Side-chain edits to a nanobody against the designed protein DA05R1

The nanobody covered a mostly helical surface of DA05R1, a synthetic designed protein. Nonpolar and aromatic side chains lay across the middle of this surface, bordered by glutamates, lysines and arginines. All structures and binding changes described here came from computation, and none was confirmed by measurement.

Target sequence: ADENIAKFEKAYKKAEELNQGELMGRALYNIGLEKNKMGKAREAAEYFFRAAIVFYKEHDTDGLRRAAKSLKEAITAIPEEEGRKEAKEMAKKAEEWLQAEQNN

Starting nanobody sequence: QVQLQESGGGLVQPGGSLRLSCAASGRSISNEPVSWFRQAPGKEREFVATAFPGSSSGFYADSVQGRFTVSRDNAKNTVYLQMNSLKPEDTAVYYCAIFGYDSSGNFRVYWGQGTQVTVSS

Residues were numbered sequentially along each chain, without an antibody numbering scheme. All edits were to the binder, and each trial was compared with the baseline, the best design up to that point. At the start, all three CDR loops touched the target, as did part of the framework.

In the first trial, Ser57Tyr in CDR2, predicted binding suffered badly. The serine had only grazed target Glu89, whereas the tyrosine lay against it. Elsewhere, binder Pro33 and Thr50 lost target Ile53, and binder Pro53 lost target Trp97. The ring seemed to have gained a polar neighbor at the expense of nonpolar packing, and the edit was dropped.

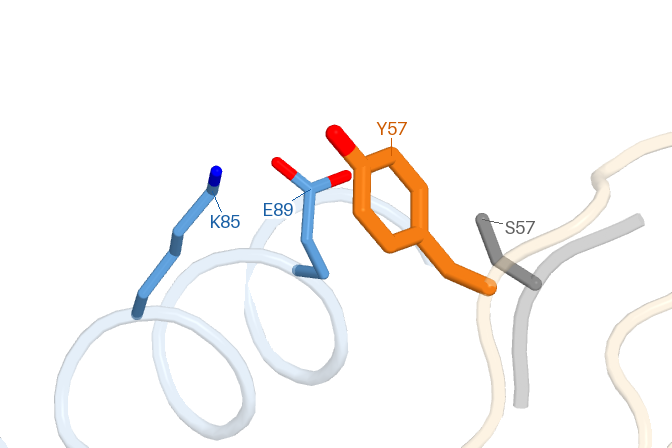
Ser57Tyr beside target Lys85 and Glu89, with the old side chain in gray, the new one in orange and target residues in blue. These views use one predicted model apiece and draw its polar contacts as dashes; the discussion ignores those that don't recur across predictions.

The predicted outcome of Pro33Phe/Pro53Gly/Tyr101Leu was a large loss, with no reliable placement of the binder. In the baseline, CDR1 Pro33 had rested on target Ile53 and Trp97, CDR2 Pro53 had touched the same tryptophan, and CDR3 Tyr101 had hydrogen bonded to target Glu58. Replacing the prolines may have loosened both loops, and leucine had no hydroxyl to offer, but these effects could not be separated.

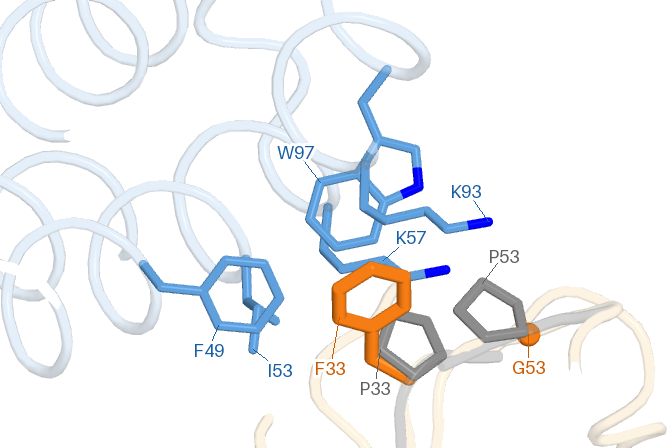
Pro33Phe/Pro53Gly laid onto the baseline pose, with target Phe49, Ile53 and Trp97.

Following Phe107Thr in CDR3, the complex was predicted to be far less stable, and its arrangement became uncertain. The phenylalanine had covered target Gly21, Met24, Val54, Lys57 and Glu58. Threonine was probably too short and polar to cover this patch, so the starting design remained the baseline.

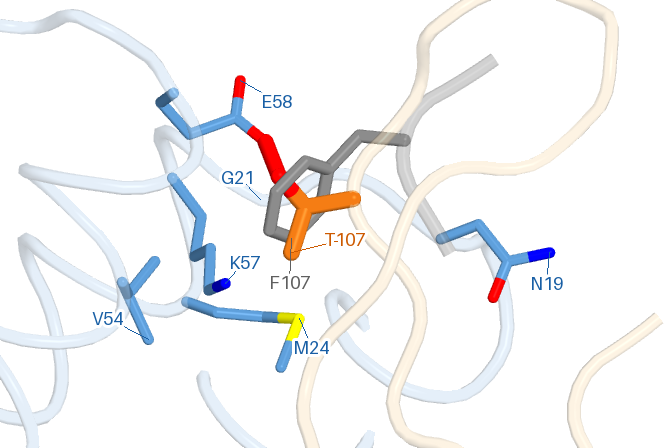
Phe107Thr with target Gly21, Met24, Val54, Lys57 and Glu58.

Carrying Phe52Met in CDR2, the modelled complex appeared more stable than the baseline. Methionine kept the ring's contacts with target Phe49, Met90 and Lys93, gave up Glu89 and reached Trp97, which binder Pro53 no longer touched. A flexible nonpolar chain may have fitted among these residues more easily than a rigid ring. This design became the baseline.

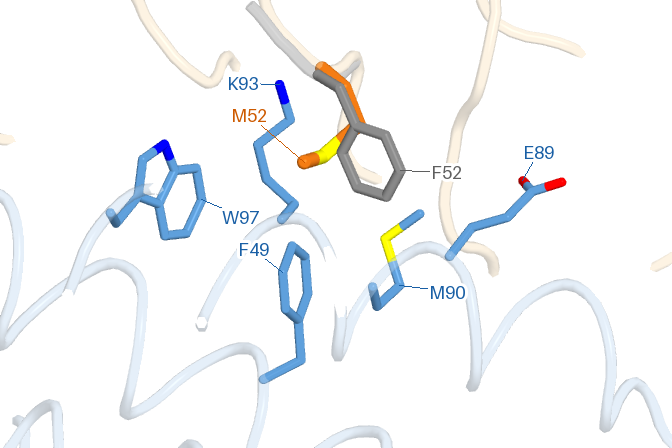
Phe52Met among target Phe49, Glu89, Met90, Lys93 and Trp97.

Where Phe99Tyr/Gly100Ala/Phe107Leu was made in CDR3, predicted affinity climbed. Tyr99 kept the packing against target Met24, Ile53, Val54 and Lys57 and added a hydrogen bond to target Tyr12. Position 100 made no lasting contact before or after, while Leu107 held target Val54, Lys57 and Glu58 but released Gly21 and Met24. Elsewhere, binder Pro33 gained target Phe49, binder Thr50 lost target Phe49 and Ile53, and binder Arg27 approached the like-charged target Lys57. The new hydrogen bond was a plausible contributor, but no edit was tested alone. All three were carried forward.

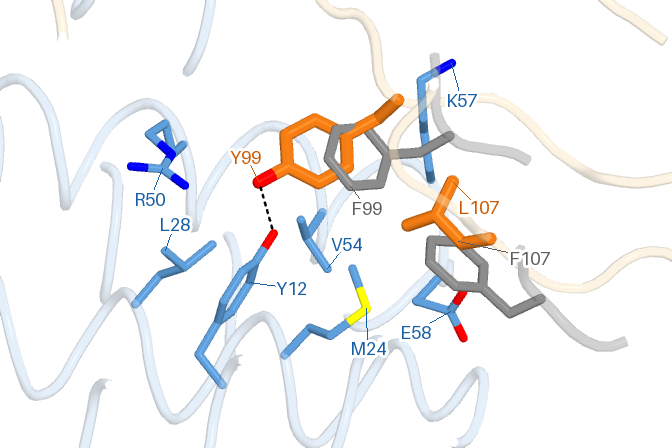
Phe99Tyr/Phe107Leu with target Tyr12, Met24, Val54, Lys57 and Glu58.

With Glu32Tyr in CDR1, predicted binding suffered severely, and no dependable complex emerged. The glutamate had formed a salt bridge with target Lys57, which a neutral tyrosine could not replace. That charge pair probably helped to position the loop, and Glu32 was kept.

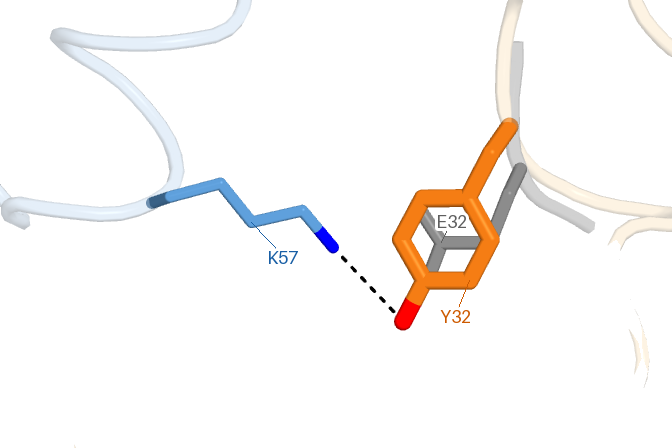
Glu32Tyr next to target Lys57.

For Val109Tyr in CDR3, the computed outcome was a large loss of engagement. Valine had sat against target Glu16, whereas tyrosine lay on Met24. Binder Phe47, Thr50 and Met52 gained contacts, but binder Pro33 lost target Phe49 and binder Asp62 lost its salt bridge to target Arg42. Such distant changes suggested that the ring had altered the seating of the whole binder.

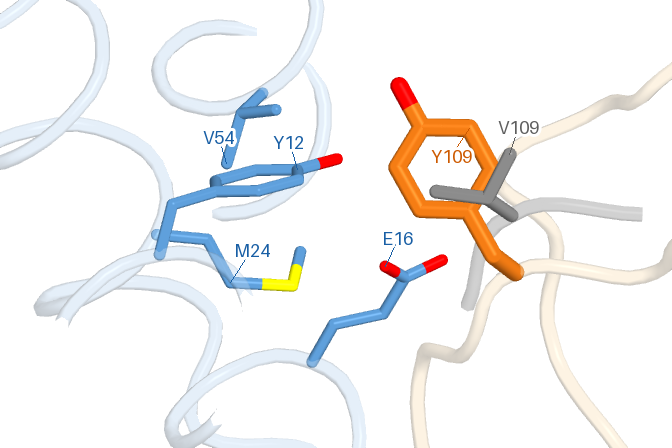
Val109Tyr with target Tyr12, Glu16, Met24 and Val54.

Following Met52Arg/Tyr99Trp/Asp102Ser, the complex was expected to be much less stable, and the binder could not be placed with confidence. Arginine brought a positive charge to the site where methionine had met target Phe49, Met90 and Lys93. Tryptophan added bulk and removed the hydroxyl that had bonded to target Tyr12. Asp102, in CDR3, had merely brushed target Asn19. Any of these edits could have contributed, and none was kept.

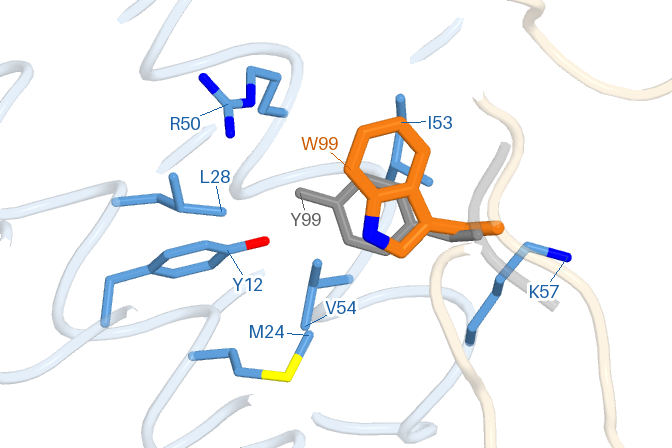
Tyr99Trp laid onto the baseline pose, with target Tyr12, Met24, Ile53, Val54 and Lys57.

Carrying Tyr101Phe/Asp102Tyr/Val109Ala, the modelled complex appeared far less stable than the baseline. Phe101 still lay against target Lys57 but lacked the hydrogen bond that Tyr101 had made to its backbone in this baseline. Tyr102, like the aspartate, hardly reached target Asn19, and Ala109 only skimmed target Glu16 and Met24. Binder Glu44 also came close to the like-charged target Glu9. The lost bond and thinner packing were possible causes, though neither was isolated.

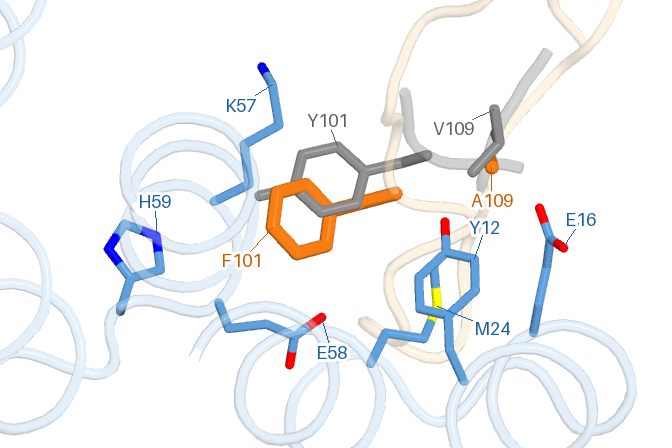
Tyr101Phe/Val109Ala with target Glu16, Met24, Lys57 and Glu58.

Where Gly58Ser/Tyr99Phe/Tyr101Gln was introduced, predicted affinity fell steeply, leaving no trustworthy structure. Gly58 in CDR2 had made only glancing contact with target Glu86. Phe99 could not hydrogen bond to target Tyr12, and Gln101 lacked the ring that had rested on target Lys57. Since the earliest baselines had docked with Phe99, that reversion alone seemed unlikely to explain the result.

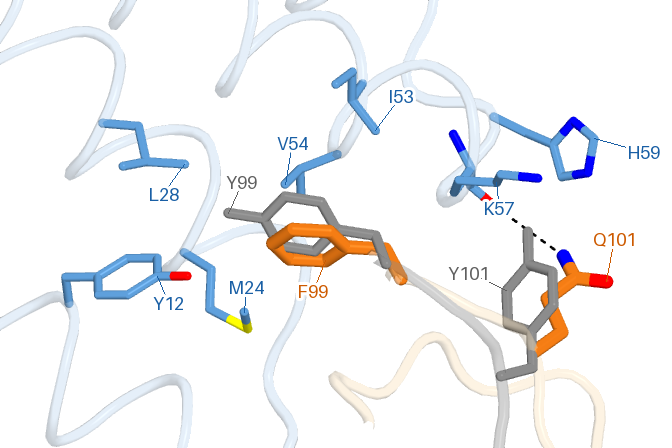
Tyr99Phe/Tyr101Gln with target Tyr12, Ile53, Val54 and Lys57.

With Leu107Ile, predicted binding was essentially unaffected. Isoleucine kept target Lys57 and Glu58 but lost Val54. Binder Tyr99 gained a hydrogen bond to target Arg50 and the backbone of binder Val109 gained one to target Glu16, while binder Arg108 left target Asn19. These changes apparently balanced out, suggesting that the site accepted either shape of medium-sized nonpolar side chain. Leucine stayed in the baseline.

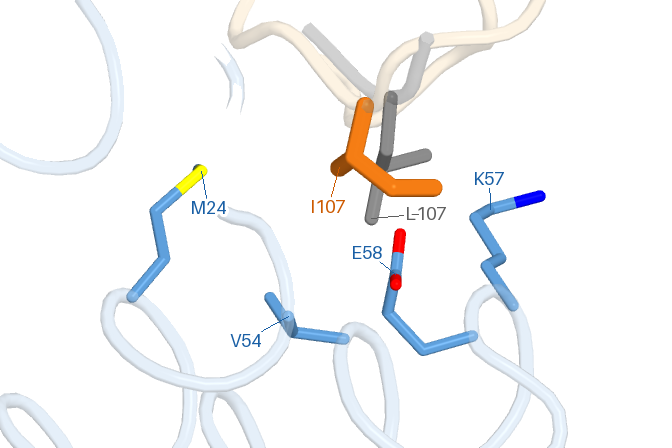
Leu107Ile with target Met24, Val54, Lys57 and Glu58.

The predicted outcome of Val109Phe was a large loss. The valine's packing against target Glu16 gave way to faint contact with Tyr12 and Glu16, and binder Asp62 no longer lay against target Arg42. Both aromatic replacements had now fared poorly, which pointed to ring size or shape more than to the tyrosine hydroxyl.

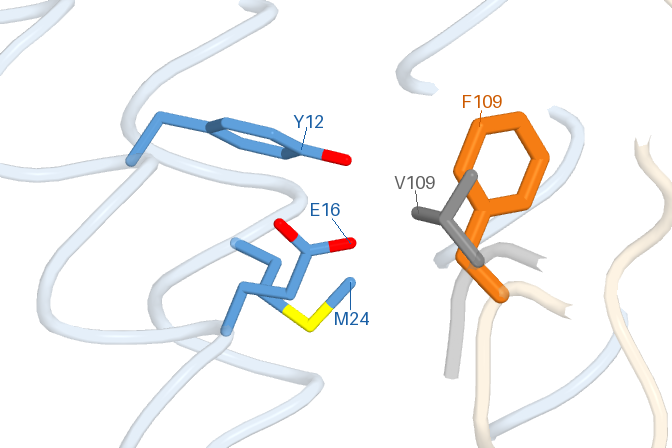
Val109Phe with target Tyr12, Glu16 and Met24.

Following Ser57Lys/Phe59Leu/Tyr101Trp, predicted stability dropped sharply, and the binder found no well-defined position. A lysine might have paired with target Glu89, which the serine had scarcely reached. However, leucine shrank the CDR2 side chain that had spanned target Arg42, Glu46, Glu86, Ala87 and Met90, and tryptophan removed the hydroxyl from position 101, beside target Lys57. The loss could not be assigned to any one edit.

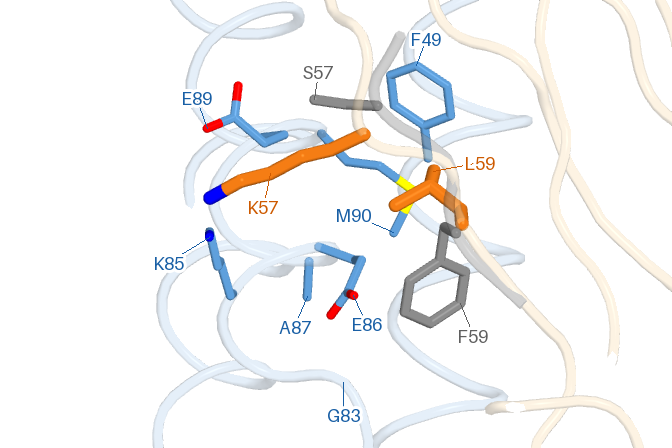
Ser57Lys/Phe59Leu laid onto the baseline pose, with target Glu86, Ala87, Glu89 and Met90.

Carrying Phe59Tyr, the modelled complex appeared more stable than the baseline. The ring stayed against target Glu46, Glu86, Ala87 and Met90, and packing on target Arg42 gave way to a hydrogen bond with its backbone. Binder Tyr99 lost touch with target Met24. The hydroxyl probably helped by finding a polar partner while preserving most of the ring's fit. This design became the baseline.

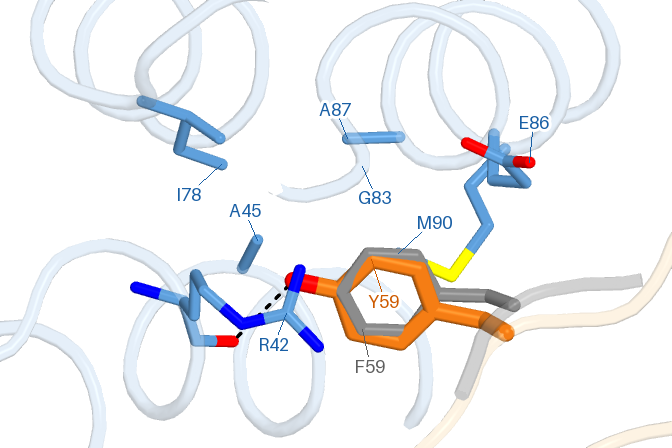
Phe59Tyr with target Arg42, Glu86, Ala87 and Met90.

Where Tyr99Arg was made, predicted affinity dropped heavily, and the docking became unreliable. Tyrosine had bonded to target Tyr12 while lying on Ile53, Val54 and Lys57. Arginine would have put a positive charge on that largely nonpolar patch, near target Arg50 and Lys57, which likely made it a poor substitute.

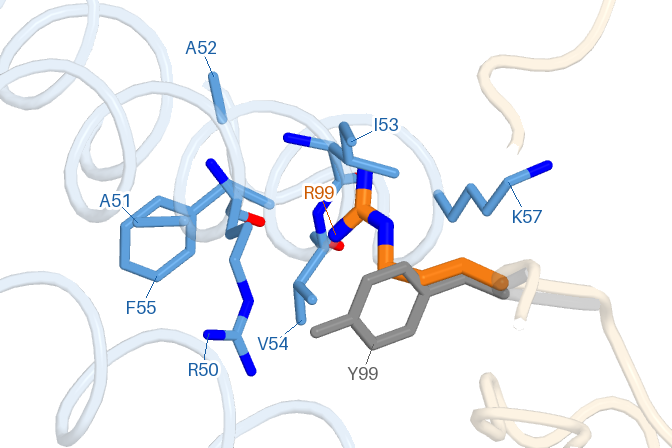
Tyr99Arg laid onto the baseline pose, with target Arg50, Ile53, Val54 and Lys57.

With Pro33Leu/Met52His/Leu107Met, predicted binding suffered greatly, and no convincing complex was obtained. Pro33 had touched target Phe49, Ile53 and Trp97, Met52 had met target Phe49, Met90 and Lys93, and Leu107 had covered target Met24, Val54, Lys57 and Glu58. Losing the proline's rigidity or bringing in a polar histidine might have mattered, but the trial gave no separate verdict on any edit.

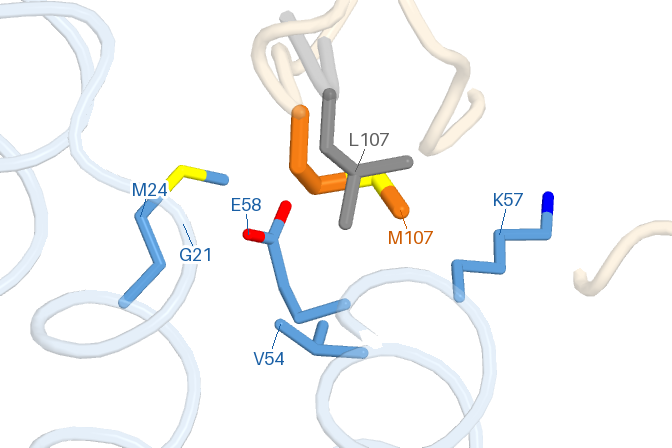
Leu107Met with target Gly21, Met24, Val54, Lys57 and Glu58.

The computed outcome of Pro53Thr/Gly58Ser/Asp102Asn was a large loss, with the binder's position unresolved. Pro53 had leaned on target Lys93, while Gly58 and Asp102 had only just reached target Glu86 and Asn19, respectively. These sparse contacts did little to explain the result. Proline and glycine have unusual backbone preferences, so a change in the shape of CDR2 was one possibility.

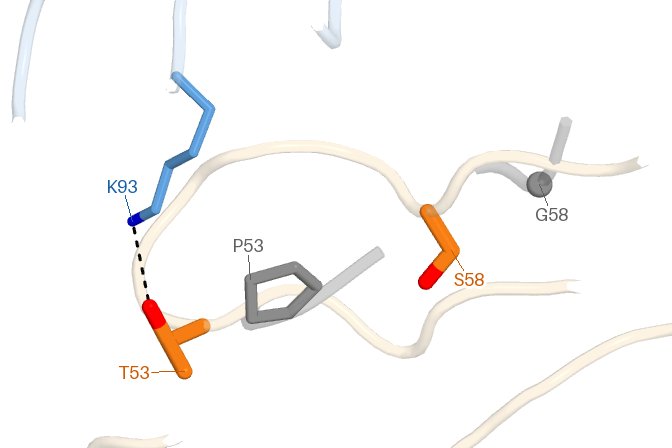
Pro53Thr/Gly58Ser near target Lys93.

Following Asp102Tyr, the complex was predicted to be far less stable. The slight contact with target Asn19 disappeared, the binder shifted, and its neighboring Tyr101 lost both the hydrogen bond and the packing at target Lys57. Asp102 may therefore have supported the conformation of CDR3. This edit might also have contributed to the earlier loss with Tyr101Phe/Asp102Tyr/Val109Ala. It was not kept.

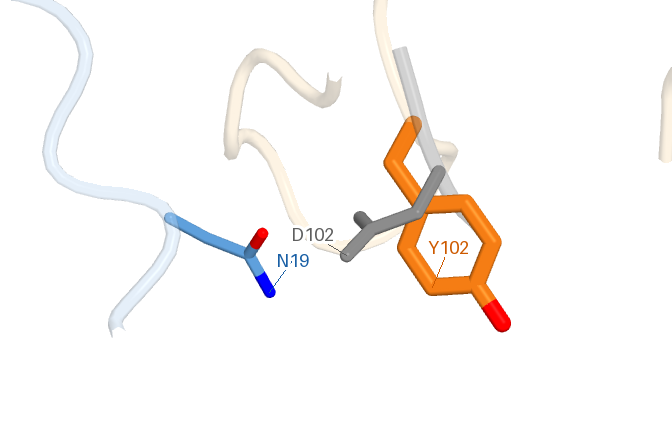
Asp102Tyr near target Asn19.

The best design overall carried Phe52Met/Phe59Tyr/Phe99Tyr/Gly100Ala/Phe107Leu. It was predicted to bind far better than the starting nanobody, and its interface was modelled with confidence.

Final nanobody sequence: QVQLQESGGGLVQPGGSLRLSCAASGRSISNEPVSWFRQAPGKEREFVATAMPGSSSGYYADSVQGRFTVSRDNAKNTVYLQMNSLKPEDTAVYYCAIYAYDSSGNLRVYWGQGTQVTVSS

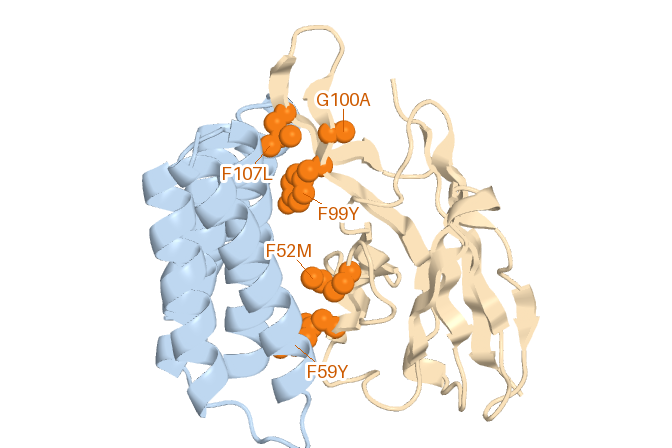
The whole final complex, with the target in pale blue, the binder in pale orange and side chains that differ from the start as orange spheres.

For this target, the predictions favored nonpolar side chains of moderate size over the central surface. Binder Pro33 and a flexible Met52 covered the region around target Phe49, Met90 and Trp97. Leucine or isoleucine served at binder position 107, against target Lys57 and Glu58, and a compact valine at 109 suited the space beside target Glu16.

The favored design also used tyrosines that both packed and hydrogen bonded: binder Tyr59 to the backbone of target Arg42, Tyr99 to target Tyr12, and Tyr101 to the backbone of target Lys57. Only at position 59 was the benefit of the hydroxyl isolated. Binder Glu32 supplied a negative charge for target Lys57. In the framework, Glu44 paired with target Lys13, Asp62 with target Arg42 and Trp111 with target Glu16, although these positions were never varied.

Among single edits, the predictions disfavored tyrosine at binder positions 32, 57 and 102, phenylalanine or tyrosine at 109, arginine at 99 and threonine at 107. Replacements of Pro33, Pro53, Gly58 and Tyr101 fared poorly only in combinations, so the case for keeping them was less direct. Overall, the predictions favored modest changes that preserved existing packing, and disfavored adding a large ring where a residue made little contact.